Researcher: The target is a serine protease from Chamaesiphon.

Target sequence: MNAKIIASLLITSLTCTGISISPPTPAIAKPPAPTIANRVYARANPAVVTIRGNSGHGSGFIISADGYVITNAHVVQNQPAIVTLMMADGKTEIPADLVGFAKNGVDLALLKINRPGKKFPTVALGRMKSVKVGDNTYAIGTPLHEAFQNTLTTGIVSAMRDDGKYIQHNAAINPGNSGGPLLNDAGEVIGVNTLVLGRKTGNVGLSYAISADVIRQFILDARNGNSSPVATIDSK

Starting minibinder: MLNLSIDANLTDEELKKLEEFVKEGKAIAKNVAKLIRDSVPDPEEAEEYIEDYLKGGAQPYIDFVELLIKRRKEREQ

Folding the sequences together gives this model.
Amino acid sequence: MNAKIIASLLITSLTCTGISISPPTPAIAKPPAPTIANRVYARANPAVVTIRGNSGHGSGFIISADGYVITNAHVVQNQPAIVTLMMADGKTEIPADLVGFAKNGVDLALLKINRPGKKFPTVALGRMKSVKVGDNTYAIGTPLHEAFQNTLTTGIVSAMRDDGKYIQHNAAINPGNSGGPLLNDAGEVIGVNTLVLGRKTGNVGLSYAISADVIRQFILDARNGNSSPVATIDSK
Amino acid sequence: MLNLSIDANLTDEELKKLEEFVKEGKAIAKNVAKLIRDSVPDPEEAEEYIEDYLKGGAQPYIDFVELLIKRRKEREQ
Repeated sequence: MNAKIIASLLITSLTCTGISISPPTPAIAKPPAPTIANRVYARANPAVVTIRGNSGHGSGFIISADGYVITNAHVVQNQPAIVTLMMADGKTEIPADLVGFAKNGVDLALLKINRPGKKFPTVALGRMKSVKVGDNTYAIGTPLHEAFQNTLTTGIVSAMRDDGKYIQHNAAINPGNSGGPLLNDAGEVIGVNTLVLGRKTGNVGLSYAISADVIRQFILDARNGNSSPVATIDSK
Repeated sequence: MLNLSIDANLTDEELKKLEEFVKEGKAIAKNVAKLIRDSVPDPEEAEEYIEDYLKGGAQPYIDFVELLIKRRKEREQ
């Protein structure tokens, strides 16, 4: 007699067991590792200063524990021989002396912080031989207004210009970033942000930094007394 | 930085320092102008960027110091 009836009854016994699909218990996510930008900022930011000027401001960075600071010449050329630095904490103001300017039309100046015996956070100079077009780069400075103190922006190395004396890059730069560091992935200074094109009509991605090789030569010259004299005469 | 008037009595040493300051300020402007001209294909646009750089820098102060040097030298004649 009919085997189909027995087979039909066996099939229907498996159709529904009340399977409840519970959502999986959420895994406890481990904290994400710091990004390269996070590490660059943490390493370099303590050494980045705001330079207060008569008609605006610039940026700079501390290169020695005893308080030597690099900036652009055009940030400090029209200032008194003593300028005010705002430290990275946003509240400590410290006087610094103008030490000297670079020679041969190089837009660099050296300052010295007036705090004998105090040690300062520093940022190291990177090696220009390791810098390639397409490398990530980072800028720290105080764009536009002092309230934007120690703003981080990112970009890439776009070109090397003037026989490697300038780095062209596209990290967002505005007035007030001048004198601030251009950094590699290690948080080392590869340049000094000096010039941006297209401020009036929009950013065209043309920013220029004086290379670390030029900075090294300037520091060496300043140590040997071969800097341009400070055009300052103290008057009361 | 000198706190100067146009008629300041400069020593010969002060005059020499100011002459070097003007020389280096002009050399910076020349090098930046070359960089901009080499980077910007349209020469009219390049000149606008150069002017913007100079306005944002120390050019007005360099011009004043140059005038002060000229007047100092005229008083020596």

Modeller: All structures and binding effects discussed here are computed predictions, not measurements.

Researcher: The first step is I28V, in the binder's first helix. What happens?

Modeller: It ranks about the same, so I28 stays. Isoleucine lies against target G105, V106 and D107. Valine, one carbon shorter, loses V106, and binder M1 leaves target P80, apparently at little cost.

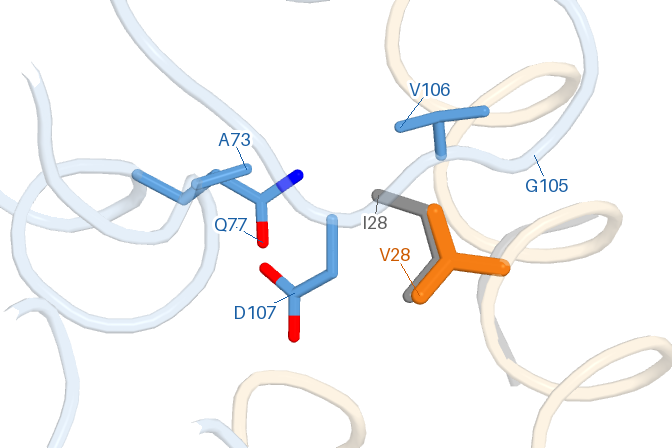
I28V near target A73, Q77 and G105 to D107, with the old side chain gray, the new one orange and target residues blue. Dashes in these pictures mark polar contacts in a single prediction; the text goes by what most predictions agree on, which may be fewer bonds.

Researcher: What about Y53L, in the second helix?

Modeller: That is predicted to bind far worse and is dropped. Tyrosine hydrogen-bonds to target D107 and rests on L195, whereas the leucine variant has no reliable placement on the target. The site may need a flat ring or a polar group, and leucine offers neither.

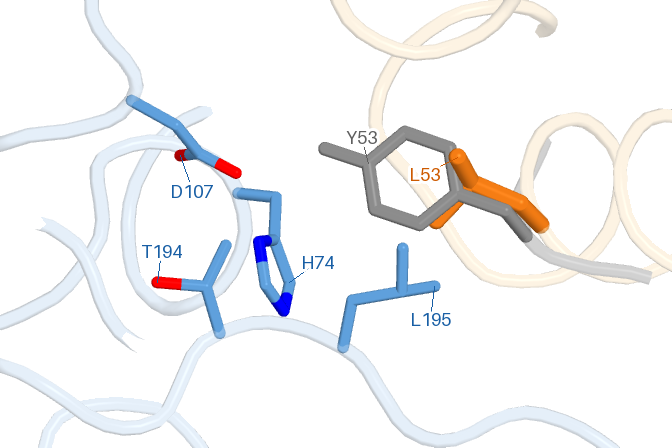
Y53L laid onto the earlier design's pose, beside target H74, D107, T194 and L195.

Researcher: And I6E, in a binder loop?

Modeller: It ranks higher and becomes the best design so far. A hydrophobic side chain gives way to a charged one, but neither touches the target consistently, so the contacts don't explain the gain.

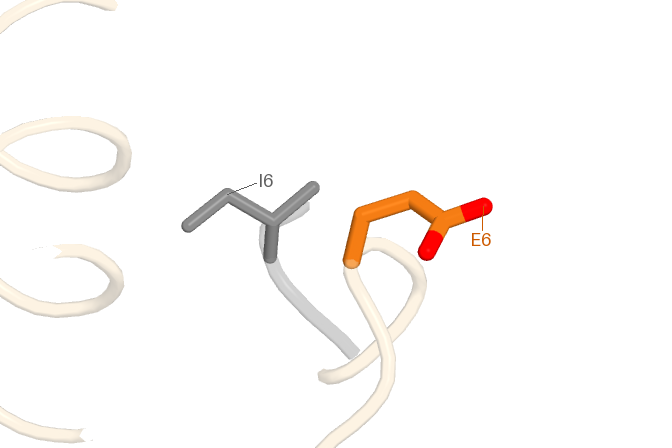
I6E, with no target residue close enough to draw.

Researcher: How does E24N, in the first helix, fare?

Modeller: Predicted binding is better, and the replacement is kept. Glutamate touches target K103 and hydrogen-bonds to the backbone of N104 and G105. Asparagine preserves those contacts, adds a bond to the A102 backbone and reaches S228. Its neutral amide can both donate and accept hydrogen bonds, which probably suits this target loop. Elsewhere, binder Y49 gains a bond to the backbone of target G198, while binder A58 leaves target H74.

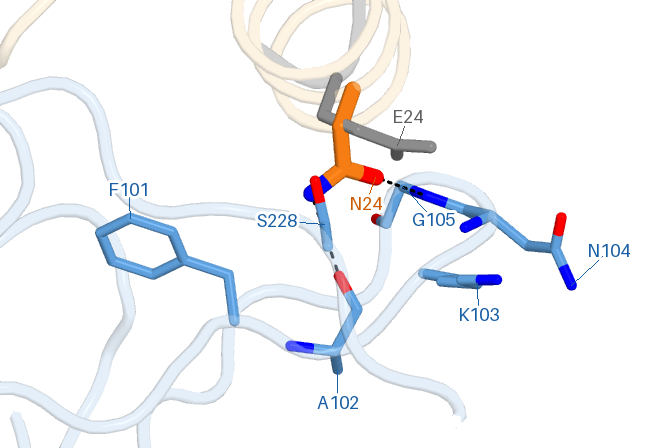
E24N among target F101 to G105 and S228.

Researcher: Next come N3R and S5T together, on the binder's strand.

Modeller: The ranking hardly moves, and neither is adopted. The old residues have no lasting target contact, while both new ones touch target D234. Binder L2 and L4 also engage target T232, and binder E20 forms a salt bridge with target K103. Extra contacts need not mean better predicted binding.

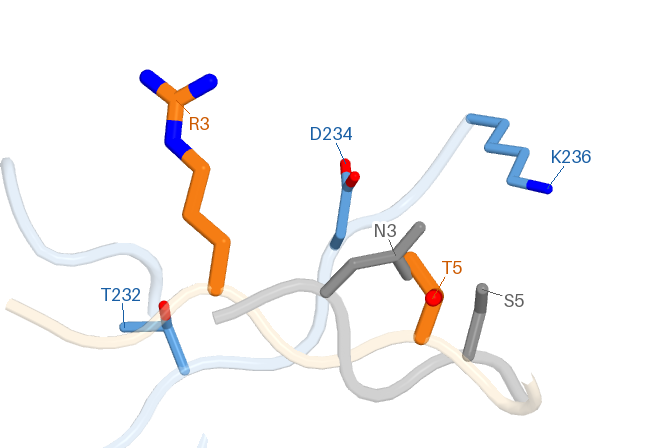
N3R and S5T near target T232, D234 and K236, with the old binder laid onto the new pose.

Researcher: What does K17F do in the first helix?

Modeller: It ranks lower, so lysine stays. Lysine rests on target P229, but phenylalanine meets I233 instead, and the binder shifts. Binder V32 and L35 gain contacts, yet F21 loses target A231, and binder N24 loses target K103 and its bond to N104. The bulky ring may find its hydrophobic partner at the expense of the wider fit.

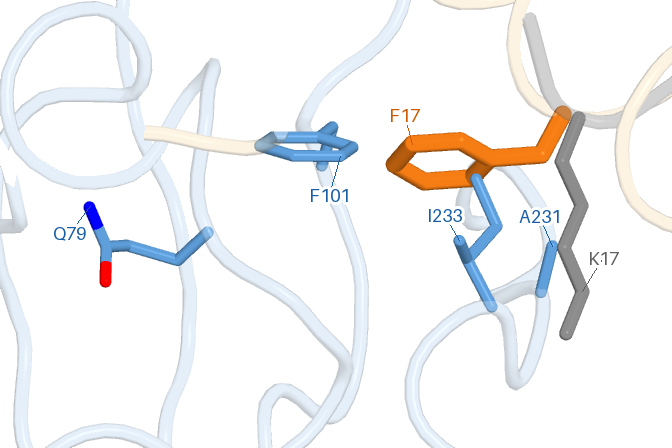
K17F near target Q79, F101, A231 and I233, with the old binder laid onto the new pose.

Researcher: And V65A, in the second helix?

Modeller: This one is predicted to bind worse and is set aside. Neither residue holds a target contact, and a new touch between binder L4 and target T232 doesn't explain the decline. Valine might support the binder's own fold.

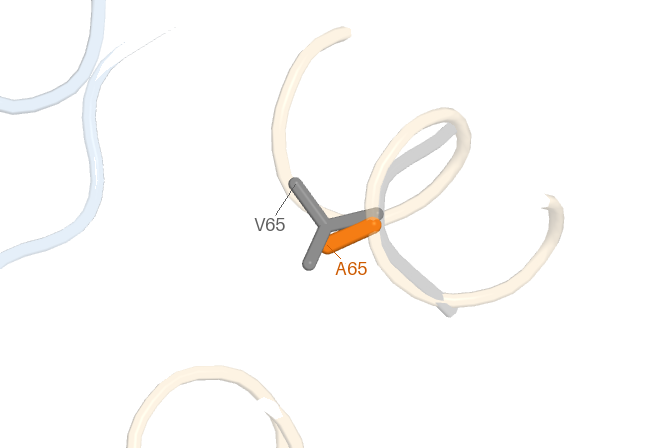
V65A, with no target residue near enough to show.

Researcher: Suppose V65A comes with L54R, in the same helix.

Modeller: The pair also ranks lower than the best design so far and is discarded. Neither position steadily contacts the target, before or after. Binder L35 gains target R161, but binder N24 loses target S228, and binder Y61 loses its bond to the backbone of target A231. Since V65A ranks lower alone, I can say only that L54R doesn't rescue it.

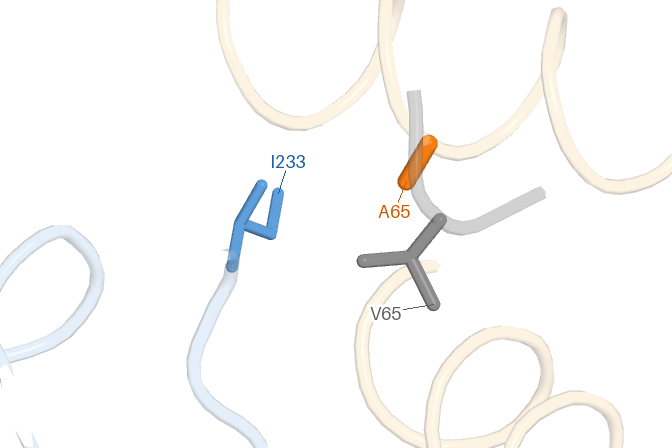
V65A with target I233.

Researcher: The next step combines N3R on the strand, G25L in the first helix and Y61M in the second.

Modeller: Together they rank higher, and all are carried forward. Arginine grazes target A81, T232 and D234, where asparagine has no steady contact. Glycine only brushes target Q77, whereas leucine settles against F101, a natural hydrophobic partner. Tyrosine touches target N78 and A231 to I233, hydrogen-bonding to that stretch of backbone, while methionine retains the packing against I233. Binder M1, L4 and F21 gain target T232, A231 and P229 respectively, and binder A58 loses target Q77. New packing may outweigh the lost bonds, but no single replacement can take the credit.

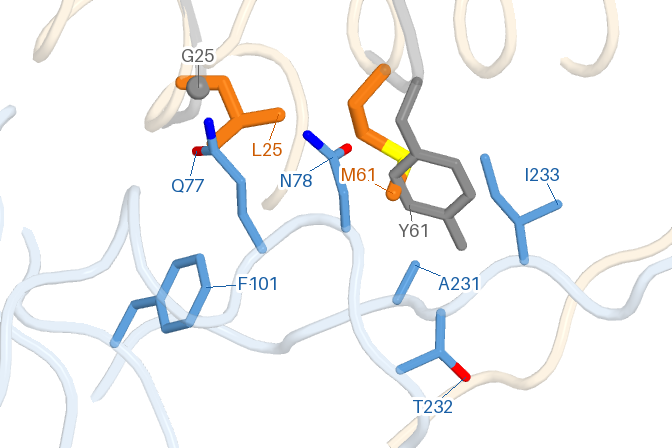
Y61M and G25L with target Q77, N78, F101 and A231 to I233.

Researcher: What if that strand arginine then changes, with R3K?

Modeller: Predicted binding is essentially unchanged, so R3 remains. Lysine keeps the positive charge and skims target A81 and T232, though no longer D234. Such light contact probably leaves little to choose between them.

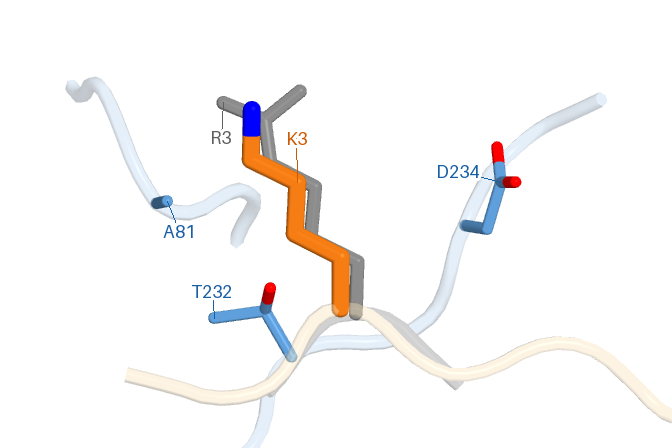
R3K beside target A81, T232 and D234.

Researcher: How about L18P and E20R in the first helix, with Y53S in the second?

Modeller: That design ranks far lower and is rejected. Beforehand, binder L18 grazes target A231, binder E20 lies on target P229, and binder Y53 bonds to target D107. Afterwards, the binder cannot be placed with confidence. Proline tends to break helices, arginine reverses a charge and serine removes a ring, so any of them could contribute.

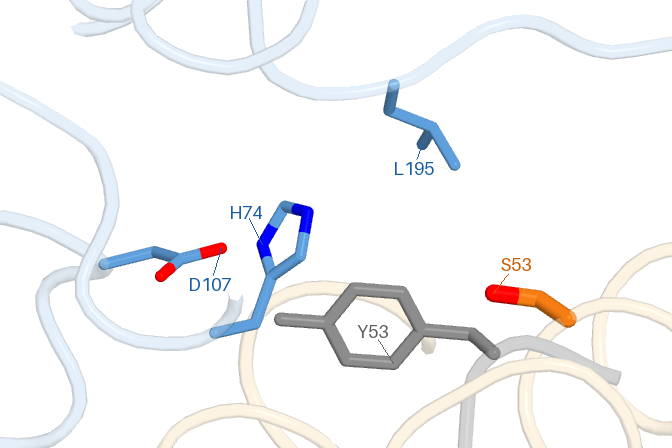
Y53S with target H74, D107 and L195.

Researcher: And Y53H on its own?

Modeller: It ranks about level, and tyrosine stays. Histidine loses the hydrogen bond to target D107 and only just reaches L195, so that bond seems dispensable here. Set beside the leucine result, this suggests that a polar aromatic ring is what the position needs.

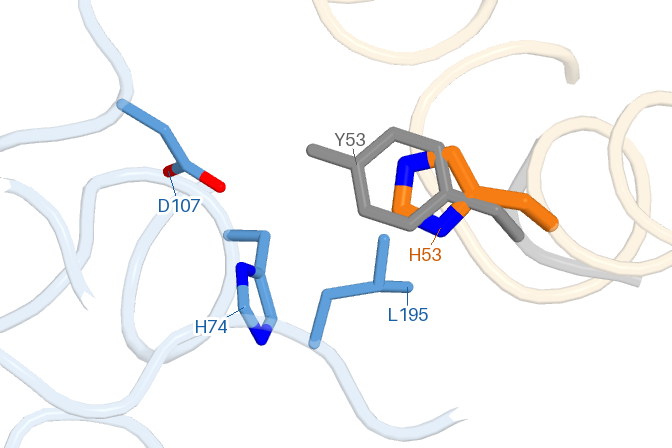
Y53H with target H74, D107 and L195.

Researcher: What comes of F21R, in the first helix?

Modeller: Worse predicted binding, so F21 is retained. Phenylalanine covers a hydrophobic patch of target F101, P229, V230 and A231, of which arginine keeps only F101. Binder N24 also loses target S228 and binder L25 loses target F101, although binder P60 gains target N78. A flexible, charged side chain probably fills this patch poorly and unsettles its neighbours.

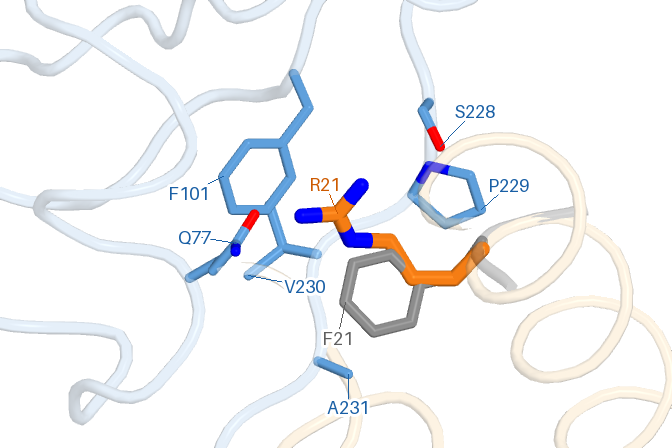
F21R among target Q77, F101 and S228 to A231.

Researcher: Now L4V on the strand, with F64Q in the second helix.

Modeller: These rank higher, giving a new best design so far. Valine keeps leucine's backbone hydrogen bonds with target T232 and D234, but leans on I233 instead of A231. Glutamine only brushes I233, where phenylalanine packs against it. Binder E6 now pairs with the backbone of target D234 and touches S235. Binder M1 gains target A231, and binder K17 loses target P229. Valine's branched shape favors strands and may help extend the pairing, though neither replacement is tested alone.

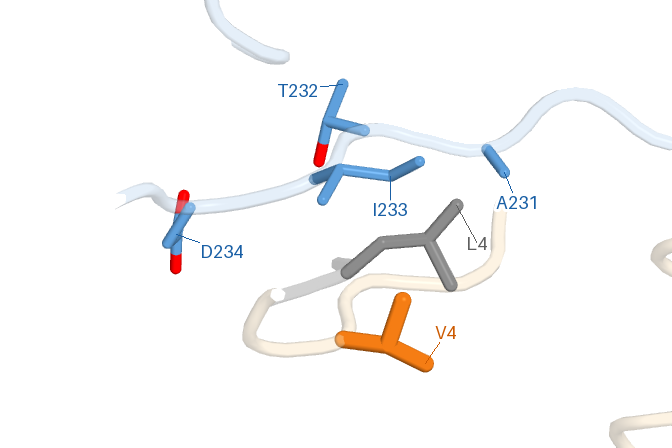
L4V alongside target A231 to D234.

Researcher: What does S5T do by itself on that strand?

Modeller: It makes no appreciable difference to the ranking, so serine stays. Both small hydroxyl side chains lightly touch target I233 and D234, and the added methyl group appears to find nothing useful.

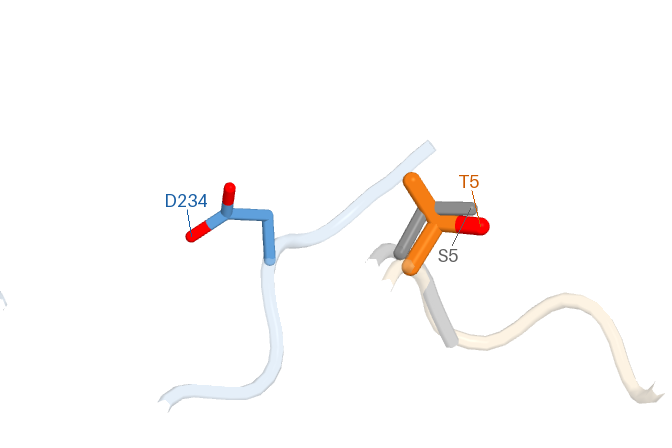
S5T beside target D234.

Researcher: And S5T together with Y49F, in the second helix?

Modeller: The combination is predicted to bind worse and isn't kept. Threonine now grazes only target D234. Phenylalanine still lies against target L197 and G198, but lacks the hydroxyl that bonds to the G198 backbone. Binder L25 loses target F101, and binder Y53 loses target H74 and D107, while binder K17, L35 and S39 gain contacts. Because S5T alone is neutral, Y49F is the likely cause, perhaps because its missing bond helps seat the helix.

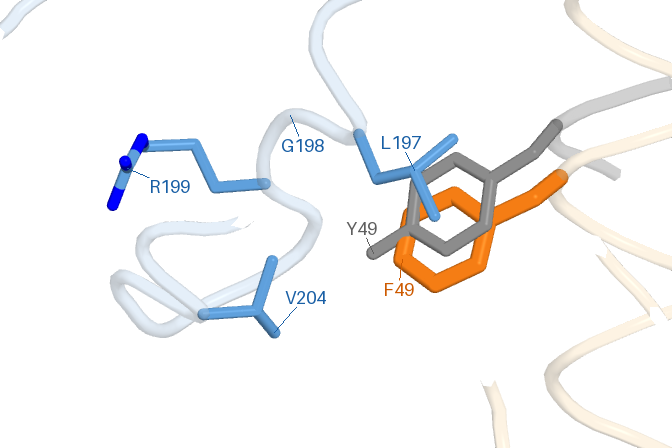
Y49F near target L197, G198, R199 and V204.

Researcher: Which design is best overall?

Modeller: The one carrying N3R, L4V, I6E, E24N, G25L, Y61M and F64Q. It ranks far higher than the start, and its interface is predicted with confidence.

Final sequence: MLRVSEDANLTDEELKKLEEFVKNLKAIAKNVAKLIRDSVPDPEEAEEYIEDYLKGGAQPMIDQVELLIKRRKEREQ

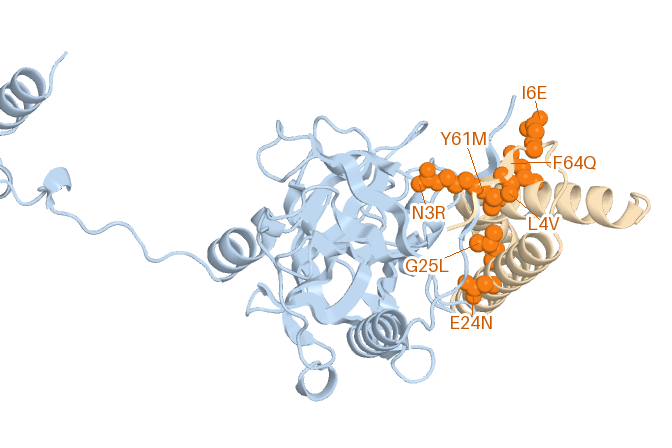
The final complex, with the target pale blue, the binder pale orange and side chains that differ from the start as orange spheres.

Researcher: So what does this target want from a binder?

Modeller: The predictions favor backbone pairing from binder L2, V4 and E6 to target V230, T232 and D234, with some freedom in the side chains at binder positions 3 and 5. They favor hydrophobic cover too: binder F21 and L25 on target F101, and binder V4, M61 and L68 around target I233. Binder L35 and I36, never varied, cover target Y166, Y208, L195 and L197.

Among the binder's polar residues, the preference is for a short amide at 24 facing the target's A102 to G105 backbone, a tyrosine at 49 reaching target G198, and a polar ring at 53 near target H74 and D107. The predictions argue against arginine at binder position 21, phenylalanine at 17 and probably 49, leucine at 53, and alanine at 65, even though that position has no steady contact with the target.